# A Helical Minibinder Meets a Nucleotidyltransferase

A lone tyrosine, with its broad ring and hydroxyl tip, stands among the histidines, leucines and basic side chains of the surface we are about to explore. That surface belongs to our target, a nucleotidyltransferase from Verrucomicrobiota.

Here is the target's sequence: MSGLRNVEEAAALLAAIAQAAEKRGLPFLLIGGLAVVEHGYGRTTDDMDLMIRRADQAAWIELFAALNYRPWQDGGSFMQFELATGKGTPLDIMLIGDETFSQLHAGAVRRTVLGVEVPLPNLSHLLALKFHAIRHTRGSRGMKDMGDVASLIEVNHVDVTTPEFRELCDKYGTAELYDYCQRNYGGKN

And here is our starting minibinder, 66 residues long: MREKLLKLFEKFKENGNSPELEEMFEDILSELDPIAQILFDNFRYHLEQGEYDIAEFYLKDLIEAL

The predicted pose of the binder on its target:
Amino acid sequence: MSGLRNVEEAAALLAAIAQAAEKRGLPFLLIGGLAVVEHGYGRTTDDMDLMIRRADQAAWIELFAALNYRPWQDGGSFMQFELATGKGTPLDIMLIGDETFSQLHAGAVRRTVLGVEVPLPNLSHLLALKFHAIRHTRGSRGMKDMGDVASLIEVNHVDVTTPEFRELCDKYGTAELYDYCQRNYGGKN
Amino acid sequence: MREKLLKLFEKFKENGNSPELEEMFEDILSELDPIAQILFDNFRYHLEQGEYDIAEFYLKDLIEAL
Repeated sequence: MSGLRNVEEAAALLAAIAQAAEKRGLPFLLIGGLAVVEHGYGRTTDDMDLMIRRADQAAWIELFAALNYRPWQDGGSFMQFELATGKGTPLDIMLIGDETFSQLHAGAVRRTVLGVEVPLPNLSHLLALKFHAIRHTRGSRGMKDMGDVASLIEVNHVDVTTPEFRELCDKYGTAELYDYCQRNYGGKN
Repeated sequence: MREKLLKLFEKFKENGNSPELEEMFEDILSELDPIAQILFDNFRYHLEQGEYDIAEFYLKDLIEAL
């Protein structure tokens, strides 16, 4: 990635998605870097990440097509979309089962992101998602996710010394992540 | 729960998708937190599609998490 995306473009895209999803009765959760912005400190991200119900996949493909986004990768449990007519904000879509989505959505918080009211995972769920991403990712993407975790811990005053935090790291993260958190946040601050 | 998942994995390896395997799904899903449920849902989806290598990946990932 060569730099920051145009914030106005991302805001317009999110507004269009939220508006179209409401009209079509399609629930979603905003995840990834933009969800970190609303739980942590502000930063821009190069892409937009959504979580949707797998059963809604066809309807979402139609929604994105109306916005000139086409799928370029379909892994079954995830999809990636790109603007068909030029460069735009990439869309990364996680598809999950209806019951699991309902539980995550029931726990979600609504926040204003880029001027748009959208549902986000709560802090605990967002941390778990980031831990899992760190576990399975290498290189610069992994470093971004580590920065996101640090932001979430700092802004929300997460107590990394609790058994609950250790369990979260054991389940979804790595020993290295846990050790980093203990060294940097395990005392004061 | 790890013990239940290991038994599920054993049955999956023996018979692939089967009614016996499916009988275990609801009990397992009810005991998982929502993030672990994502991994289990991915296993079930790919199992239903007949994509056993991908299904196995997700089940192993879930077992390692527990």

Every structure and binding effect here is computed, and none has been measured. A script chooses the mutations and applies them each time to the best design so far. At the outset, the binder has no reliable predicted position on the target.

## Helix 2 of the binder

We begin with L29→H. In this variant, the predicted bond with the target is far stronger than in the starting design.

The binder now settles into a definite position, where its H29 rests against target E99 and hydrogen-bonds to target T100. Leucine's side chain cannot form such a bond, so a polar ring plausibly suits this polar patch better, although we have no trustworthy starting contacts to compare. We carry H29 forward.

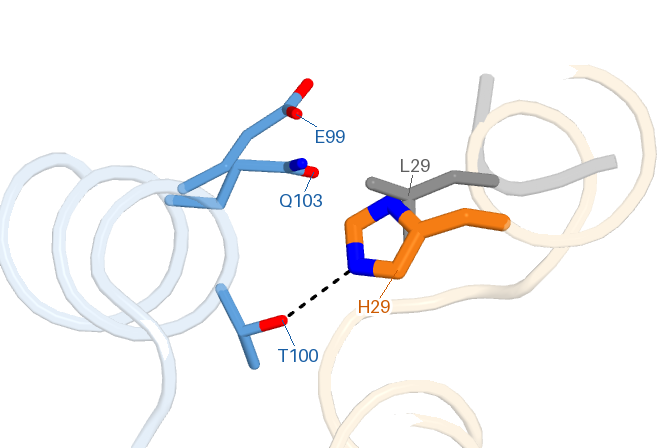
L29→H, with the old side chain in gray, the new one in orange, and target E99, T100 and Q103 in blue. Dashes in these pictures mark polar contacts in a single prediction; only those that persist from model to model count as bonds in the text.

## Helix 4 and the binder's tail

Next comes D61→S, and as a result, predicted affinity drops sharply. The binder's D61, on helix 4, lies against target H136 and hydrogen-bonds to it. With serine, the complex no longer takes a dependable shape. Serine is shorter and uncharged, and probably cannot stand in for the carboxylate. We keep D61.

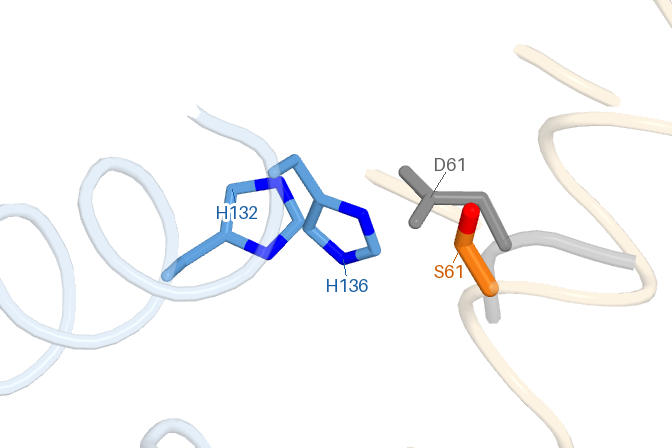
D61→S beside target H132 and H136.

Now E64→D/L66→F: this is likely a better binder than the best design so far. The binder's E64 only grazes target R135, and D64 stays peripheral, brushing target R135 and K171. At the tail, L66 hardly reaches target K171, whereas F66 lies against it.

An aromatic face can cover the hydrocarbon stem of a lysine, which may explain the gain. But the mutations arrive together, so neither earns the credit alone. Both go forward.

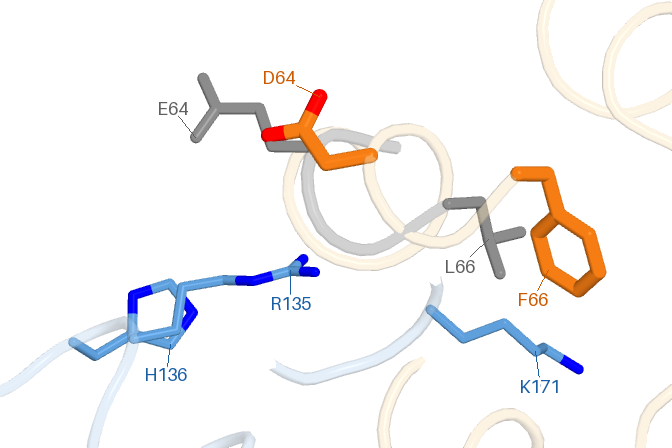
E64→D/L66→F with target R135, H136 and K171.

## Helix 3, the tail and their neighbors

In the N42→V/H46→F/F66→Y variant, the modelled bond with the target is much weaker than in the best design so far.

On helix 3, V42 still sits against target S77, as N42 does. But H46 hydrogen-bonds to that serine, while F46 merely skims it and target G75. The binder's Y58 also loses its bond to S77, and its Q37 loses those to target T100 and Q103. New hydrogen bonds, from binder Y66 to target K171 and from binder D41 to the backbone of target G97, do not compensate. The serine's loop may prefer polar partners, though we cannot single out one mutation. We keep none of them.

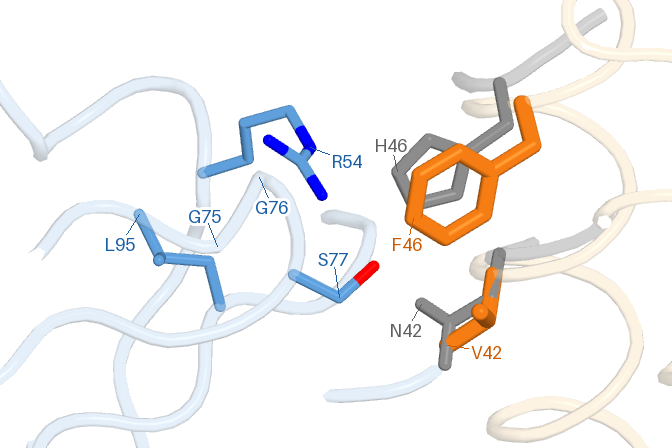
N42→V/H46→F near target R54, G75, G76, S77 and L95.

## Helix 4 and the target's basic patch

As a result of A65→D, computed affinity falls steeply. The binder's small A65 nestles against target K171, and aspartate gives up that contact for a salt bridge with target R135. A salt bridge sounds attractive, but charged groups must shed water to pair up, and in this setting the exchange apparently does not pay. The best design so far is unchanged.

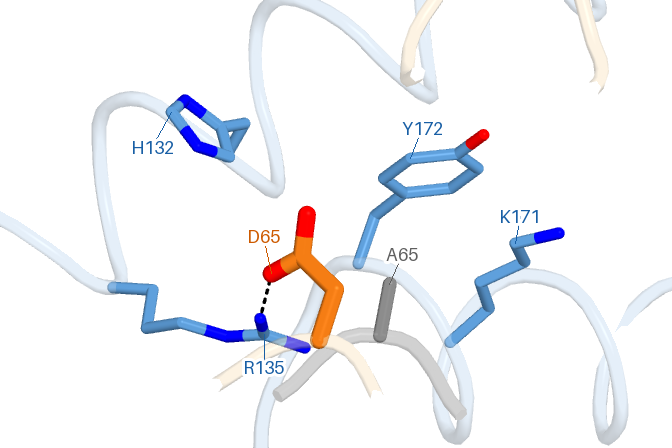
A65→D among target H132, R135, K171 and Y172.

Now D61→S in the binder that carries D64 and F66: likely a far poorer binder than the best design so far. Here D61 touches and hydrogen-bonds to target H132 and H136. Serine makes only glancing contact with target R135 and H136. Binder D41 gains a hydrogen bond to the backbone of target G97, but that seems a poor substitute for the hold on the histidines. D61 stays.

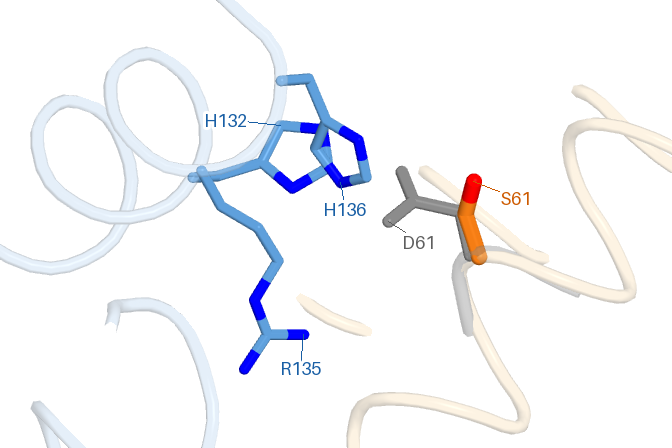
D61→S with target H132, R135 and H136.

## Along helix 3 and its flanks

In the D33→S/Y45→L/D61→N variant, we expect a far weaker bond with the target than in the best design so far.

Consider what the original side chains do. In a binder loop, D33 forms a salt bridge with target K171 and a hydrogen bond with target Y172. On helix 3, Y45 leans on target R54 and G76, while D61 holds the target's histidines. After the mutations, the binder cannot be placed with any certainty. Removing negative charges opposite a basic surface is one plausible cause, and losing the tyrosine ring is another. We set this design aside.

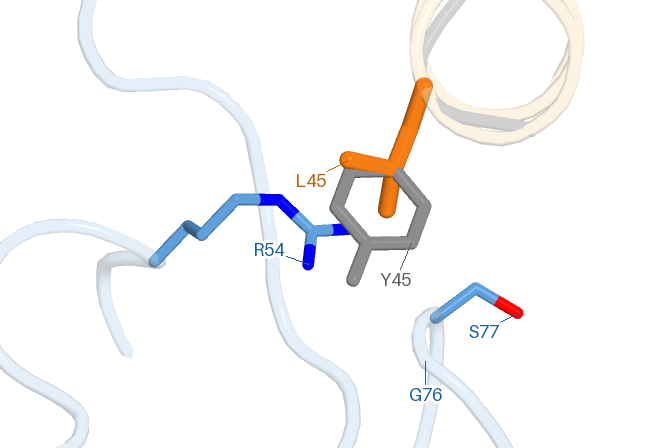
Y45→L, with the variant laid onto the earlier design's pose, near target R54, G76 and S77.

With I38→S, predicted affinity decreases dramatically. The binder's I38 reaches from helix 3 into a hydrophobic patch formed by target M94, I96 and L104. With serine there, no convincing arrangement of the complex emerges. This single mutation lets us pin the loss on one position, where a small polar side chain presumably leaves the greasy patch uncovered. We retain I38.

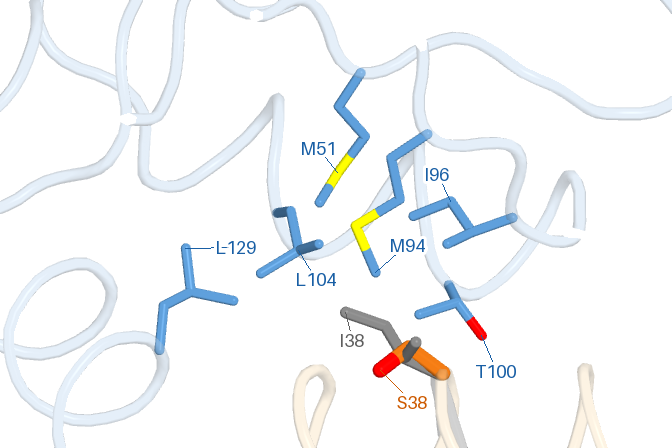
I38→S facing target M51, M94, I96, T100, L104 and L129.

Then I35→V/Q37→V/D41→N, all on helix 3: likely a much poorer binder than the best design so far. The binder's I35 fits among target H125, A128, L129 and Y172. Its Q37 hydrogen-bonds to target T100 and Q103, and its D41 also bonds to T100.

The variant has no settled position, so we can only reason from those old contacts. Valine offers less bulk at position 35 and no polar group at 37, and asparagine removes the charge at 41. Any of these could matter, and none is kept.

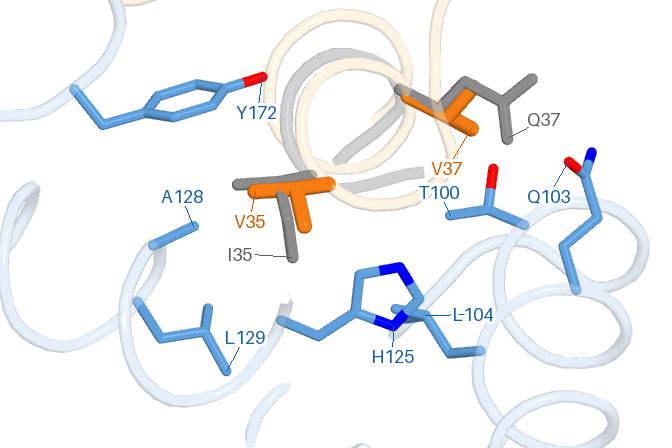
I35→V/Q37→V, overlaid on the earlier design's pose, with target T100, Q103, L104, H125, A128, L129 and Y172.

## Around the target's K171 and Y172

As a result of N42→A/A65→D, modelled affinity declines steeply. Beforehand, binder N42 rests on target S77 and binder A65 on target K171. Afterwards, the binder's placement is too uncertain to read contacts from. Since A65→D is already unfavorable alone in this background, we learn little about shortening N42. Neither mutation is adopted from this design.

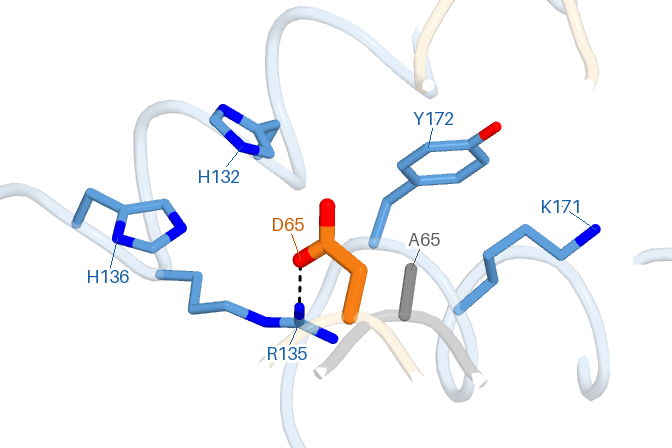
A65→D near target H132, R135, H136, K171 and Y172.

In the S30→P/A36→S/A65→D variant, the predicted bond with the target is stronger than in the best design so far.

Where A65 simply touches target K171, D65 now forms a salt bridge with target R135, hydrogen-bonds to target H132, and lies against both H132 and Y172. It also makes a backbone hydrogen bond with K171. Nearby, binder D61 gives up its bond to H132 and engages R135 through a salt bridge and a backbone hydrogen bond, while binder D33 settles against Y172.

The accompanying mutations make little contact themselves. Position 30, on helix 2, has no lasting contact as either serine or proline. On helix 3, A36 has a backbone hydrogen bond with target Y172, whereas S36 only brushes K171 and Y172. Yet the aspartate that is costly alone now belongs to an improved design. Perhaps P30, S36 or both adjust the binder's seating so that the carboxylate finds more partners. We carry all three forward.

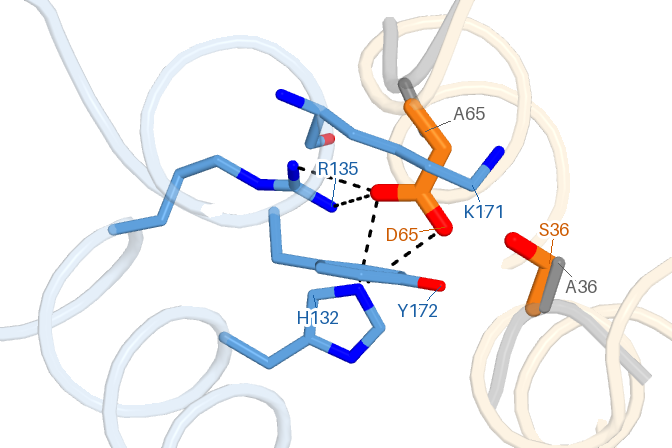
A36→S/A65→D with target H132, R135, K171 and Y172.

## The start of helix 3 and the C-terminal region

Take P34→I/D65→P: likely a far poorer binder than the best design so far. The binder's P34 lies against target Q103 and L104, and I34 spreads that contact to target T100 and H125. Meanwhile, binder I35 loses touch with H125, and binder Q37 loses its hydrogen bond to T100.

P65 touches target K171 and has a backbone hydrogen bond with target R135, but the aspartate's salt bridge and its bond to target H132 are gone. Binder D61 regains H132 while losing its backbone bond with R135. Proline tends to suit the start of a helix and strain later turns, so either mutation could be costly. We keep neither.

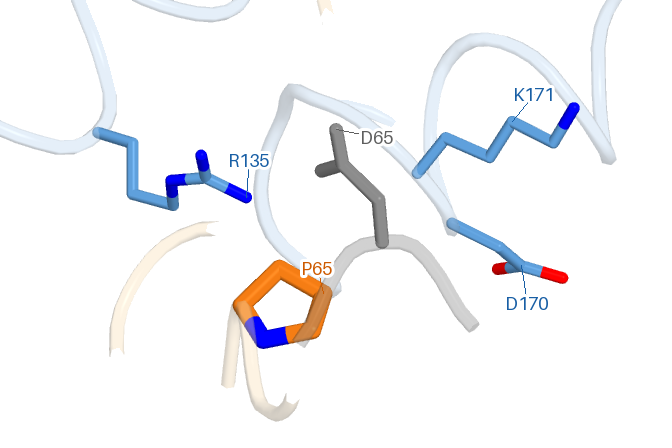
D65→P, with the old binder laid onto the new pose, beside target R135, D170 and K171.

As a result of P34→K/I38→V/F66→H, expected affinity plunges. Binder P34 and I38 together cover target I96, Q103 and L104, and F66 covers target K171. The variant finds no reliable docking position. Lysine brings charge close to a hydrophobic patch, valine trims the side chain that fills it, and histidine makes the tail more polar. We cannot separate these possible causes, and the design is dropped.

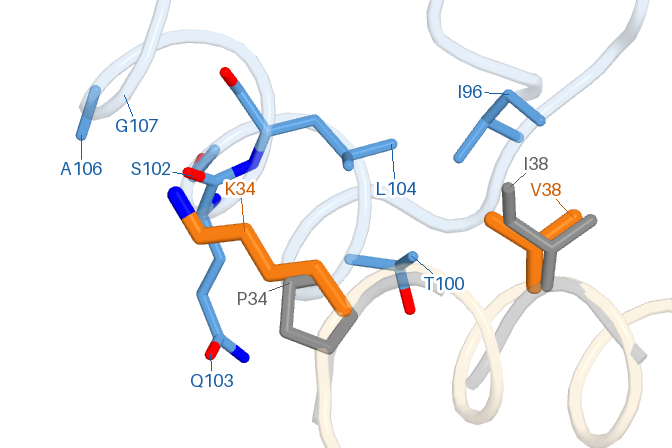
P34→K/I38→V, superimposed on the earlier design's pose, near target I96, T100, Q103 and L104.

## Beside the target's H136

In the F57→Y variant, the computed bond with the target is about as strong as in the best design so far. On helix 4, F57 rests against target H136, which Y57 only just reaches. Binder H29 also slips away from target E99. These lost contacts bring no clear penalty, which suggests some tolerance at these spots. With no gain either, F57 stays.

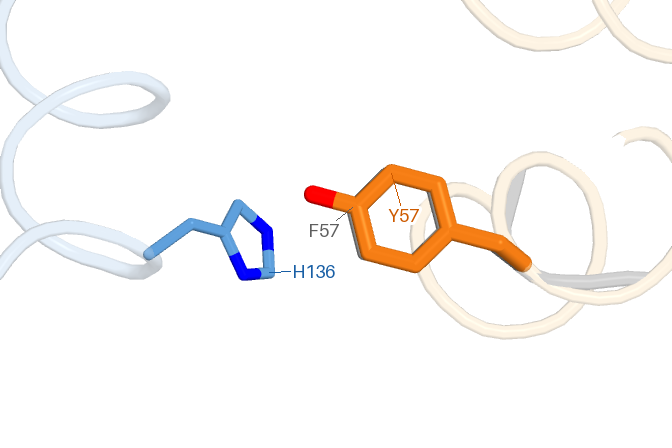
F57→Y next to target H136.

Now E22→Q/D61→S: likely a much poorer binder than the best design so far. Position 22, on helix 2, makes no persistent target contact before or after. Binder D61, however, pairs with target R135 and hydrogen-bonds to target H136, while S61 only grazes H136. Binder H29, F57 and D65 also lose their packing against target E99, H136 and H132, respectively. The earlier serine designs make D61→S the likelier cause, though E22→Q is untested alone. We keep neither mutation.

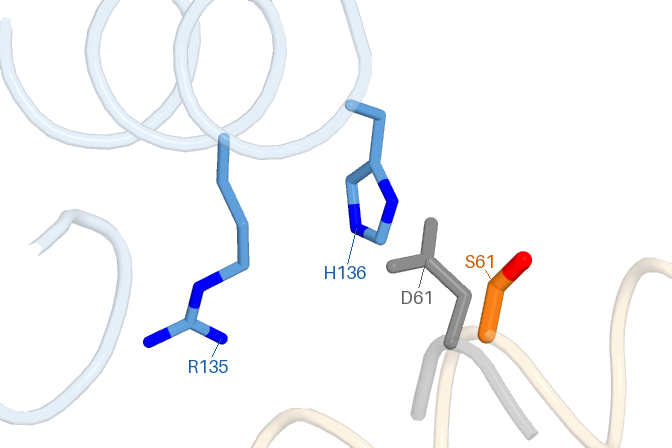
D61→S alongside target R135 and H136.

## The whole interface

The best design overall carries L29→H/S30→P/A36→S/E64→D/A65→D/L66→F. It is predicted to bind far better than the starting design, with a confidently modelled interface.

Here is its sequence: MREKLLKLFEKFKENGNSPELEEMFEDIHPELDPISQILFDNFRYHLEQGEYDIAEFYLKDLIDDF

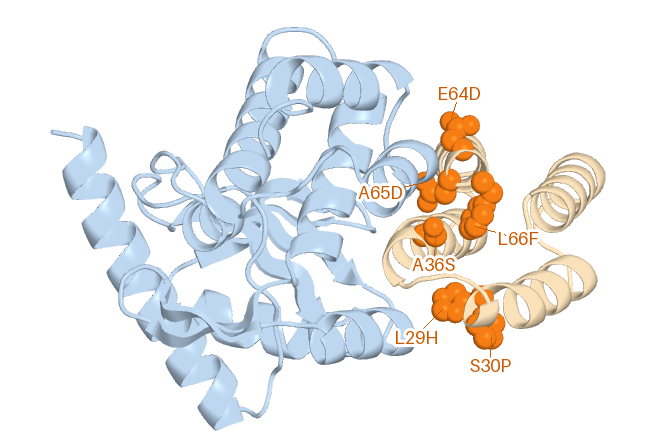
The final complex, with the target in pale blue, the binder in pale orange, and side chains that differ from the start as orange spheres.

So what does this target want? The predictions favor a hydrophobic center on the binder's helix 3, with I38 against target I96 and L104, joined by P34 and I35. Around it they favor hydrogen-bonding side chains: H29, Q37 and D41 toward target T100, and H46 and Y58 toward target S77. Of these binder positions, only 29 and 38 are tested individually.

Opposite the target's basic patch, they favor well-placed carboxylates: D61 at target R135 and H136, and D33 at target K171 and Y172, with the aromatic F66 against that same lysine. D65 is favored only in the company of P30 and S36.

The predictions argue most directly against serine at binder position 38 or 61, and against introducing D65 on its own. More tentatively, they discourage swapping the polar partners of target S77 and T100 for hydrophobic ones, or placing proline late in helix 4.